Scientist: The target is a DUF1643 domain-containing protein from Vibrio: MAIQVDRTIEVSAEFSNDTEQSLRFSLTKAWGNGEKKALFILLNPSKADIVRMDNTFANVVNYCVDANFDAVTVVNLFPYRATEPKDLAGKYDLGLSENIKVFQRELELANEVFIAWGTEHKKYSQAKKRFESVLKERANGKRISCWYDEKGNYPKHLRILGKNWVNKDYQFVFESVT

The starting minibinder is: VEDIVVAIATADVRIERSPDGNLVRVTVRLRISLNSESSNESKVIRLFLEISDEFEDFFRRRF

Structure prediction before any mutation:
Amino acid sequence: MAIQVDRTIEVSAEFSNDTEQSLRFSLTKAWGNGEKKALFILLNPSKADIVRMDNTFANVVNYCVDANFDAVTVVNLFPYRATEPKDLAGKYDLGLSENIKVFQRELELANEVFIAWGTEHKKYSQAKKRFESVLKERANGKRISCWYDEKGNYPKHLRILGKNWVNKDYQFVFESVT
Amino acid sequence: VEDIVVAIATADVRIERSPDGNLVRVTVRLRISLNSESSNESKVIRLFLEISDEFEDFFRRRF
């Protein structure tokens, strides 16, 4: 009796058109045969993980496999590939137009949305307001969720995945501008 | 009796520029087909997973 195993794995990313690829707008991994796709919205891509495995993306992919997704895309509030969060200073406006266009495209393709940009609501508030406005306008009833820690802090960043954290509906923080 | 595994792996790499020239998309697609006359299914599956893991590690280091 012959055993046959066929698998297709696809990884793709969209970068700025510069020699250093300083901005990353999306990172997608697809492994399943179906069409169930997750979209995760993080803070920014990390350049410091070139030598080590990127724990954040691994946590995202592992969750999506366990939750029976077929693919995941990560987009970010800020596309700049910073080594540390402090390196975002002065870079908040880089690639904003392209970043929002990529986010809107990926939101339309996704079946579920996950917010994981960190719990400090006042920090980066202009970018977060912008992303919340797009979600309110264009998510079209899709589930939007995030992780809450034991004290109710949300949305948790997934660099570390807490043992007792729970995934629940995301509660919008910023008022819509009419 | 020895187990025989025939594996075919292909990698397709595409680099695409957006029409306005502002974005570059890099795509790597890995297809792995394993055919085996082996009676040991878990051994074949384990080999497949190892190949997939090495490919993902390589790609992750590039992105």

Where do they meet?

Colleague: The binder's second strand, from V24 to S36, pairs backbone to backbone with the target's strand from F15 back to I3. The binder's helix lies alongside, with F48 against target R7 and E56 forming a salt bridge with target K29. Every structure and outcome here comes from computation, not from an assay.

Scientist: What verdict would you give L30V/S36V for binding the target?

Colleague: Favourable; predicted binding goes up, and both edits carry forward. These strand positions keep their backbone hydrogen bonds to target I9 and I3, while binder E37 and R46 gain contacts with target A2 and V65. Valine suits a beta strand and may steady the pairing, but neither edit can take the credit alone.

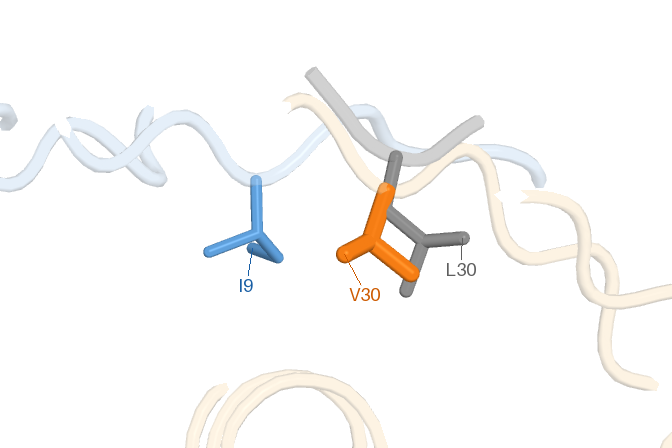
L30V beside target I9, with the old side chain gray, the new one orange and target residues blue. Each close-up shows one of several predicted models, with close polar atoms joined by dashes; only those that persist from model to model count as bonds in the text.

Scientist: Does V36T/S42F improve complementarity at the interface?

Colleague: No, predicted binding is about level with the best design so far. Threonine, branched like valine, keeps the backbone pairing with target I3. On the helix, F42 rests against target V65 and N68, where serine only grazed V65, but the added contact brings no net gain.

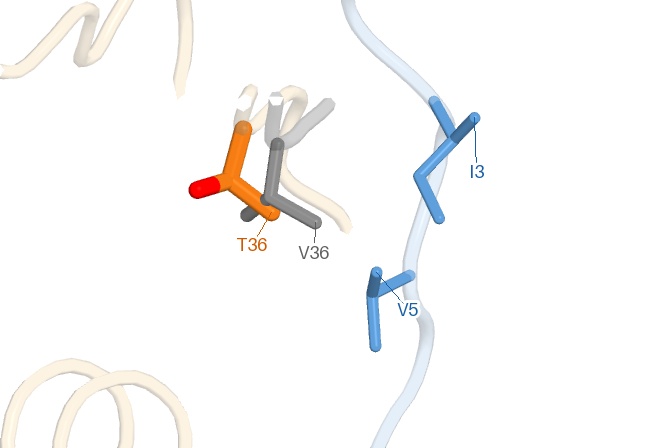
V36T with target I3 and V5.

Scientist: Any binding benefit from S33T/F48M?

Colleague: No benefit and no harm predicted. On the strand, T33 keeps the hydrogen bond to target D6 and trades the one to Q4 for simple contact. On the helix, F48 lay across target V5, D6, R7 and I9, while methionine reaches only V5 and R7. The aromatic ring seems dispensable.

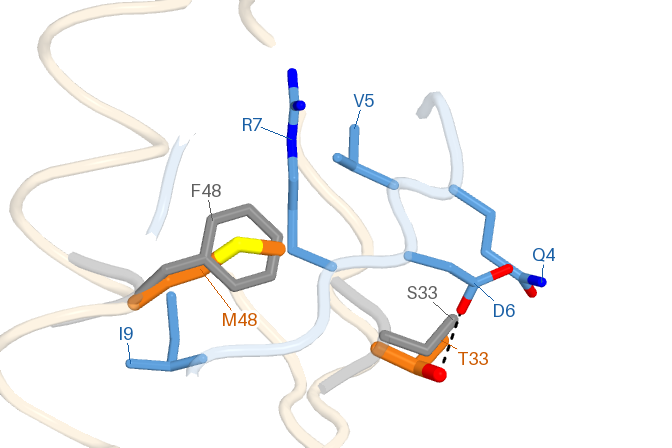
F48M and S33T with target Q4, V5, D6, R7 and I9.

Scientist: Does R29E/D57A leave binding unchanged?

Colleague: Yes, essentially, in the prediction. Strand residue 29 still touches target T8 but now puts a negative charge near target E10. Binder R14 forms a salt bridge with E10, which may compensate. Helix position 57 has no lasting target contact either way.

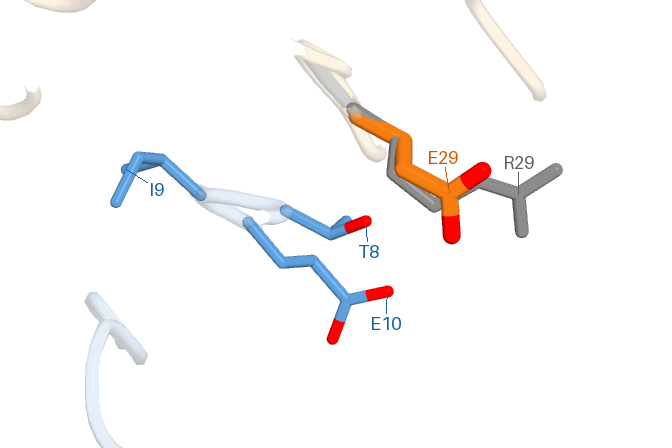
R29E with target T8, I9 and E10.

Scientist: What is the verdict on R25W/E37G?

Colleague: Neutral; computed binding is flat. Strand residue R25 had a salt bridge with target E14 but also sat near the like-charged target R105. Tryptophan hydrogen-bonds to E14 and lies against it, so losing an attraction and a repulsion may even out. In the loop, G37 gives up most of the contact with target A2.

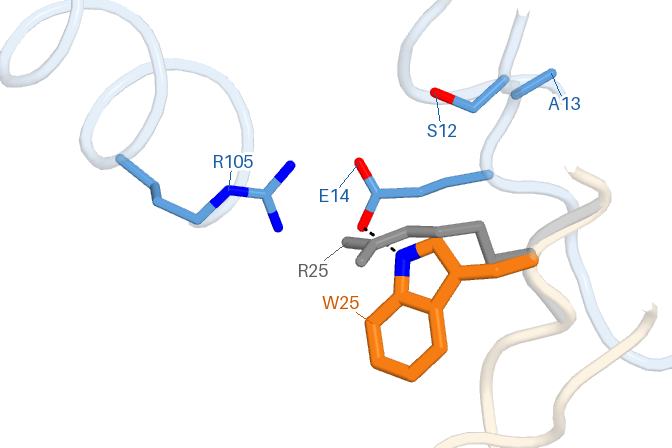
R25W with target S12, A13, E14 and R105.

Scientist: Does G21S/L49R make for a better fit?

Colleague: No, predicted binding worsens sharply, and the binder shifts position. Loop residue G21 had a backbone hydrogen bond to target N17, and helix residue L49 nestled against target I9 and W31. Neither replacement keeps a stable contact, and binder R46 loses target V65 and D66. A charge on that hydrophobic patch is a plausible cause, though losing the flexible glycine could contribute.

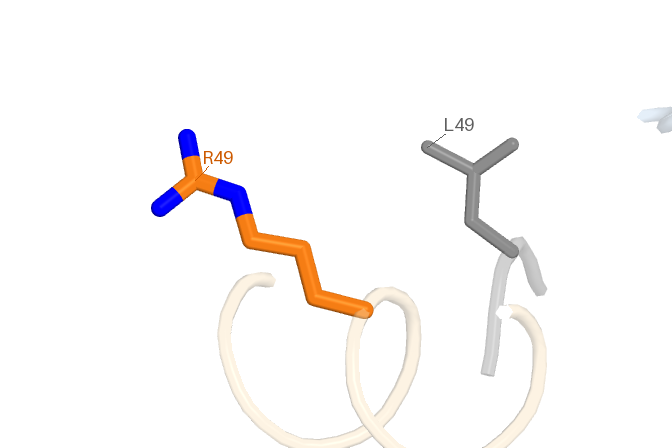
L49R, with the old binder laid onto the new pose and no target residue close enough to draw.

Scientist: Is anything gained from N22S/R61F?

Colleague: No predicted gain or loss. Loop residue 22 gives up its backbone pairing with target N17 and only brushes that region, while helix position 61 stays off the target. That end of the pairing appears to tolerate loosening.

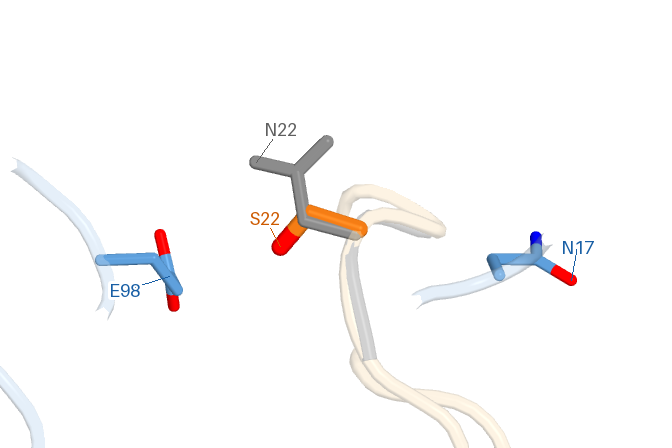
N22S with target N17 and E98.

Scientist: Does binding stay the same with F48W/S52D?

Colleague: No, it is predicted to fall a long way. Binder F48 and S52 both touched target I9. In this mutant the binder moves, neither new side chain holds onto the target, and binder L49 loses I9 too. Tryptophan may be too bulky, or aspartate too costly to bury beside an isoleucine; the pair doesn't separate these explanations.

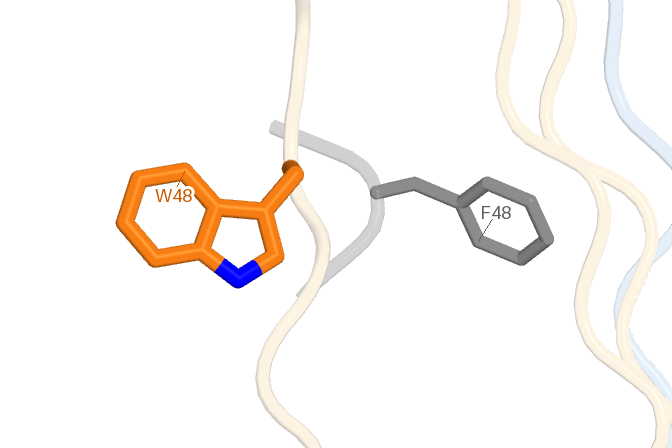
F48W, with the old binder laid onto the new pose and no target residue near enough to show.

Scientist: How would you judge R31D/D57P?

Colleague: Neutral; modelled binding hardly moves. Strand residue R31 leaned on target T8, and aspartate hydrogen-bonds to it instead, so either charge seems acceptable there. Position 57 remains out of contact, and even proline, usually disruptive in a helix, shows no net cost.

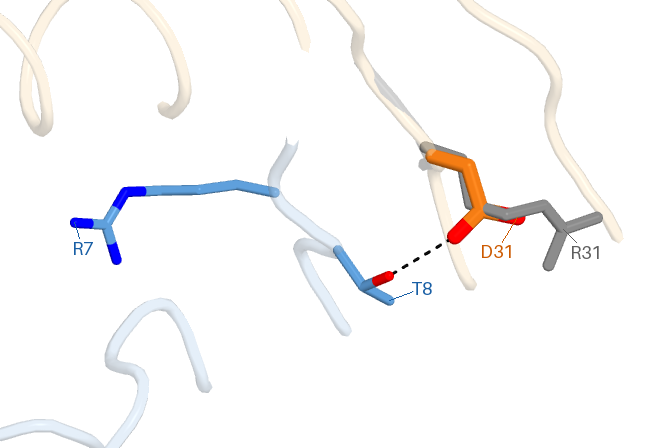
R31D with target R7 and T8.

Scientist: Does R17Y/L49I improve complementarity?

Colleague: No, predicted binding is about the same. On the binder's first strand, tyrosine replaces a hydrogen bond to target N17 with plain contact. I49 loses target I9 but keeps W31, which suggests another hydrophobic side chain can do leucine's job.

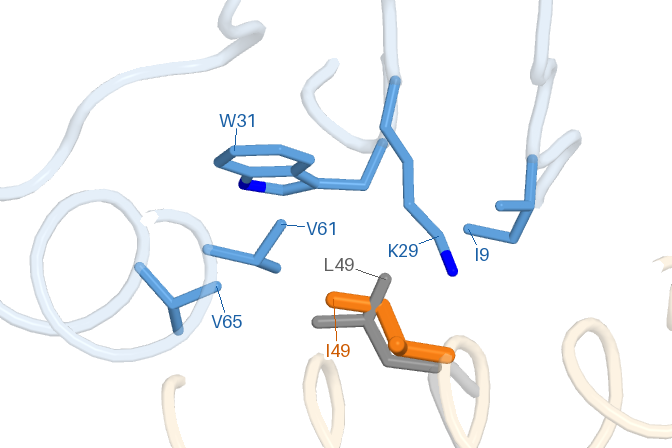
L49I with target I9, K29, W31, V61 and V65.

Scientist: Any benefit from L34F/S42M?

Colleague: None. It's a predicted liability. Strand residue F34 keeps the backbone pairing with target V5 and adds side-chain contact with V5 and R7, while M42 only skims target V65, as serine did. However, binder E56 loses its salt bridge with target K29, and binder F48 loses target D6. The larger ring may displace the helix, though methionine isn't ruled out.

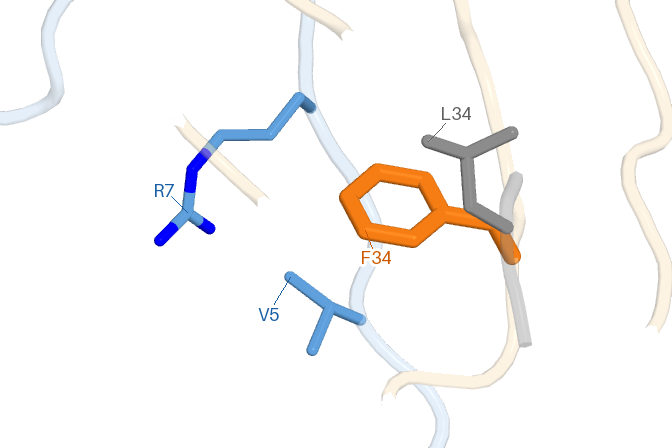
L34F with target V5 and R7.

Scientist: Does R17Y/F48E leave binding unchanged?

Colleague: No, predicted binding drops steeply, and the binder has no reliable placement, so new contacts can't be described. R17Y was tolerated alongside L49I, which points to F48E. Although target R7 is nearby, glutamate would also face the hydrophobic target V5 and I9 and the acidic D6, probably a poor home for a negative charge.

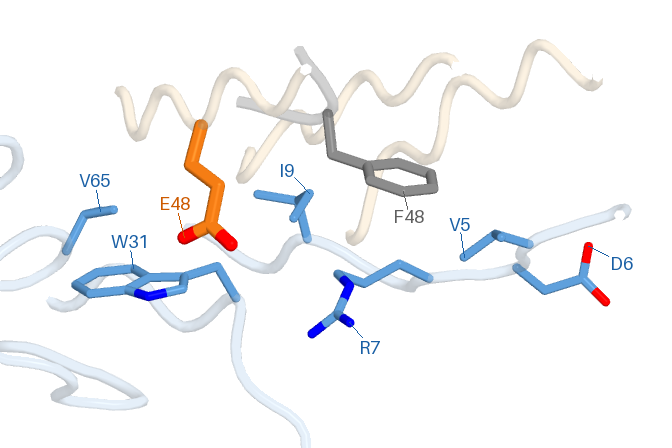
F48E laid onto the earlier design's pose, with target V5, D6, R7, I9, W31 and V65.

Scientist: What verdict would you give F48A/R60L?

Colleague: Favourable; computed binding rises, and this becomes the best design so far. A48 still touches target R7 and I9. Further along the helix, R60 only grazed target M53, whereas leucine meets the hydrophobic target I50 and V51. Binder E41 and D57 gain salt bridges with target R7 and R52. A smaller residue 48 may let the helix settle, or leucine may supply the gain.

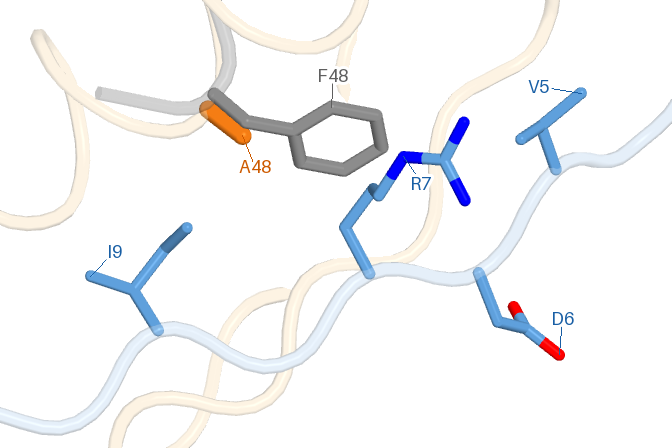
F48A with target V5, D6, R7 and I9.

Scientist: Does L49N/R61L improve the fit?

Colleague: No, predicted binding worsens. N49 makes a backbone hydrogen bond to target K29 but abandons I9 and W31. L61 removes a like charge near target R52, yet binder D57 loses its salt bridge to that arginine. With isoleucine tolerated at 49 and the arginine mutant far worse, lost hydrophobic contact is the likelier explanation.

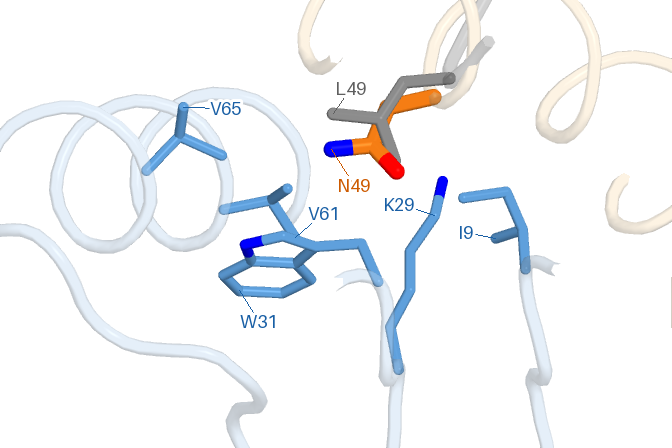
L49N with target I9, K29, W31, V61 and V65.

Scientist: Any binding benefit from R25I/S42K?

Colleague: Yes, a predicted benefit, and both edits are kept. I25 stays against target E14, giving up the salt bridge but also the repulsion from target R105. S42 had no consistent contact, while lysine hydrogen-bonds to target N68 and the backbone of D66. Those bonds may supply what phenylalanine and methionine at 42 didn't, though the strand-friendly isoleucine could matter too.

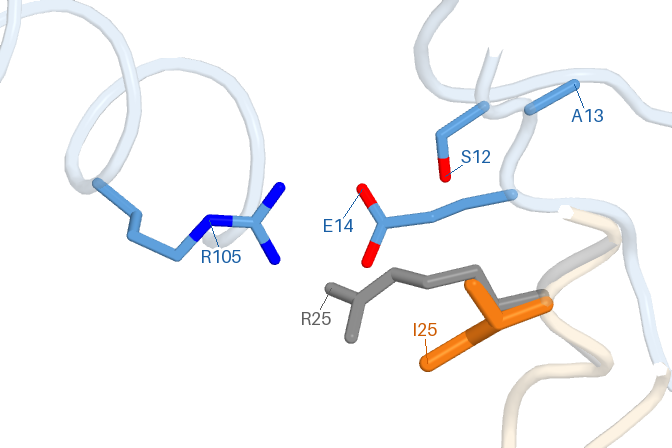
R25I with target S12, A13, E14 and R105.

Scientist: Is binding unchanged by N35D/F63N?

Colleague: No, it is expected to go down. Strand position 35 only brushes target A2, I3 and Q4 either way. The terminal F63 lay against target F15 and Q21, with a backbone hydrogen bond to target R81; asparagine keeps just a faint touch on R81. Losing that aromatic contact is the more likely cause.

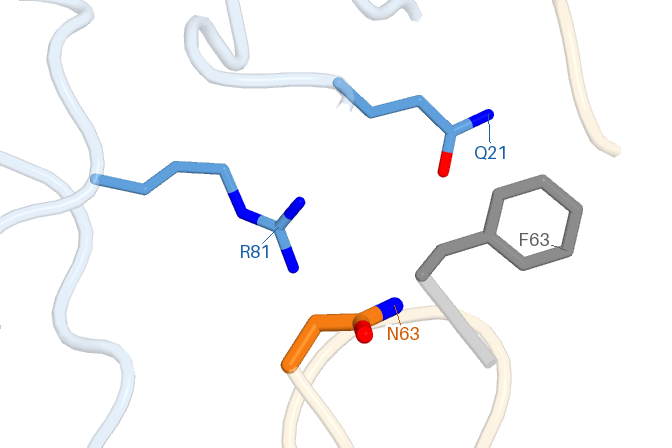
F63N with target Q21 and R81.

Scientist: Which design is best overall?

Colleague: The one carrying R25I/L30V/S36V/S42K/F48A/R60L, predicted to bind far better than the start: VEDIVVAIATADVRIERSPDGNLVIVTVRVRISLNVESSNEKKVIRLALEISDEFEDFFLRRF

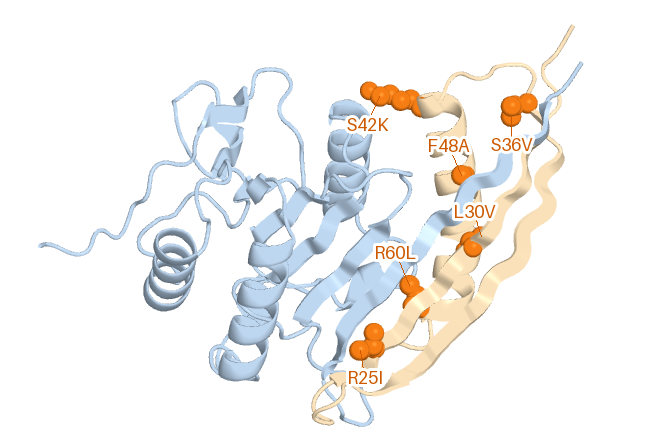
The whole final complex, with the target pale blue, the binder pale orange and side chains that differ from the start as orange spheres.

Scientist: So what does this target want from a binder?

Colleague: The predictions favour a strand paired along target I3 to F15, with beta-branched residues such as I25, V30 and V36, and a helix fitted beside it. On that helix they favour a hydrophobic residue 49 against target I9 and W31, small uncharged residues at 48 and 52, and lysine at 42 reaching target D66 and N68. Binder E41, R46, D53 and E56 add salt bridges to target R7, D66 and K29, and the aromatic F63 covers target F15. Leucine at 60 came with a gain, but its contacts don't persist in the final model, so its role is less certain.

The predictions disfavour polar or charged residues at 49, acids at 48 or 52, extra bulk at 34 or 48, and loss of the ring at 63. Since every edit came paired with another, these individual preferences remain inferences.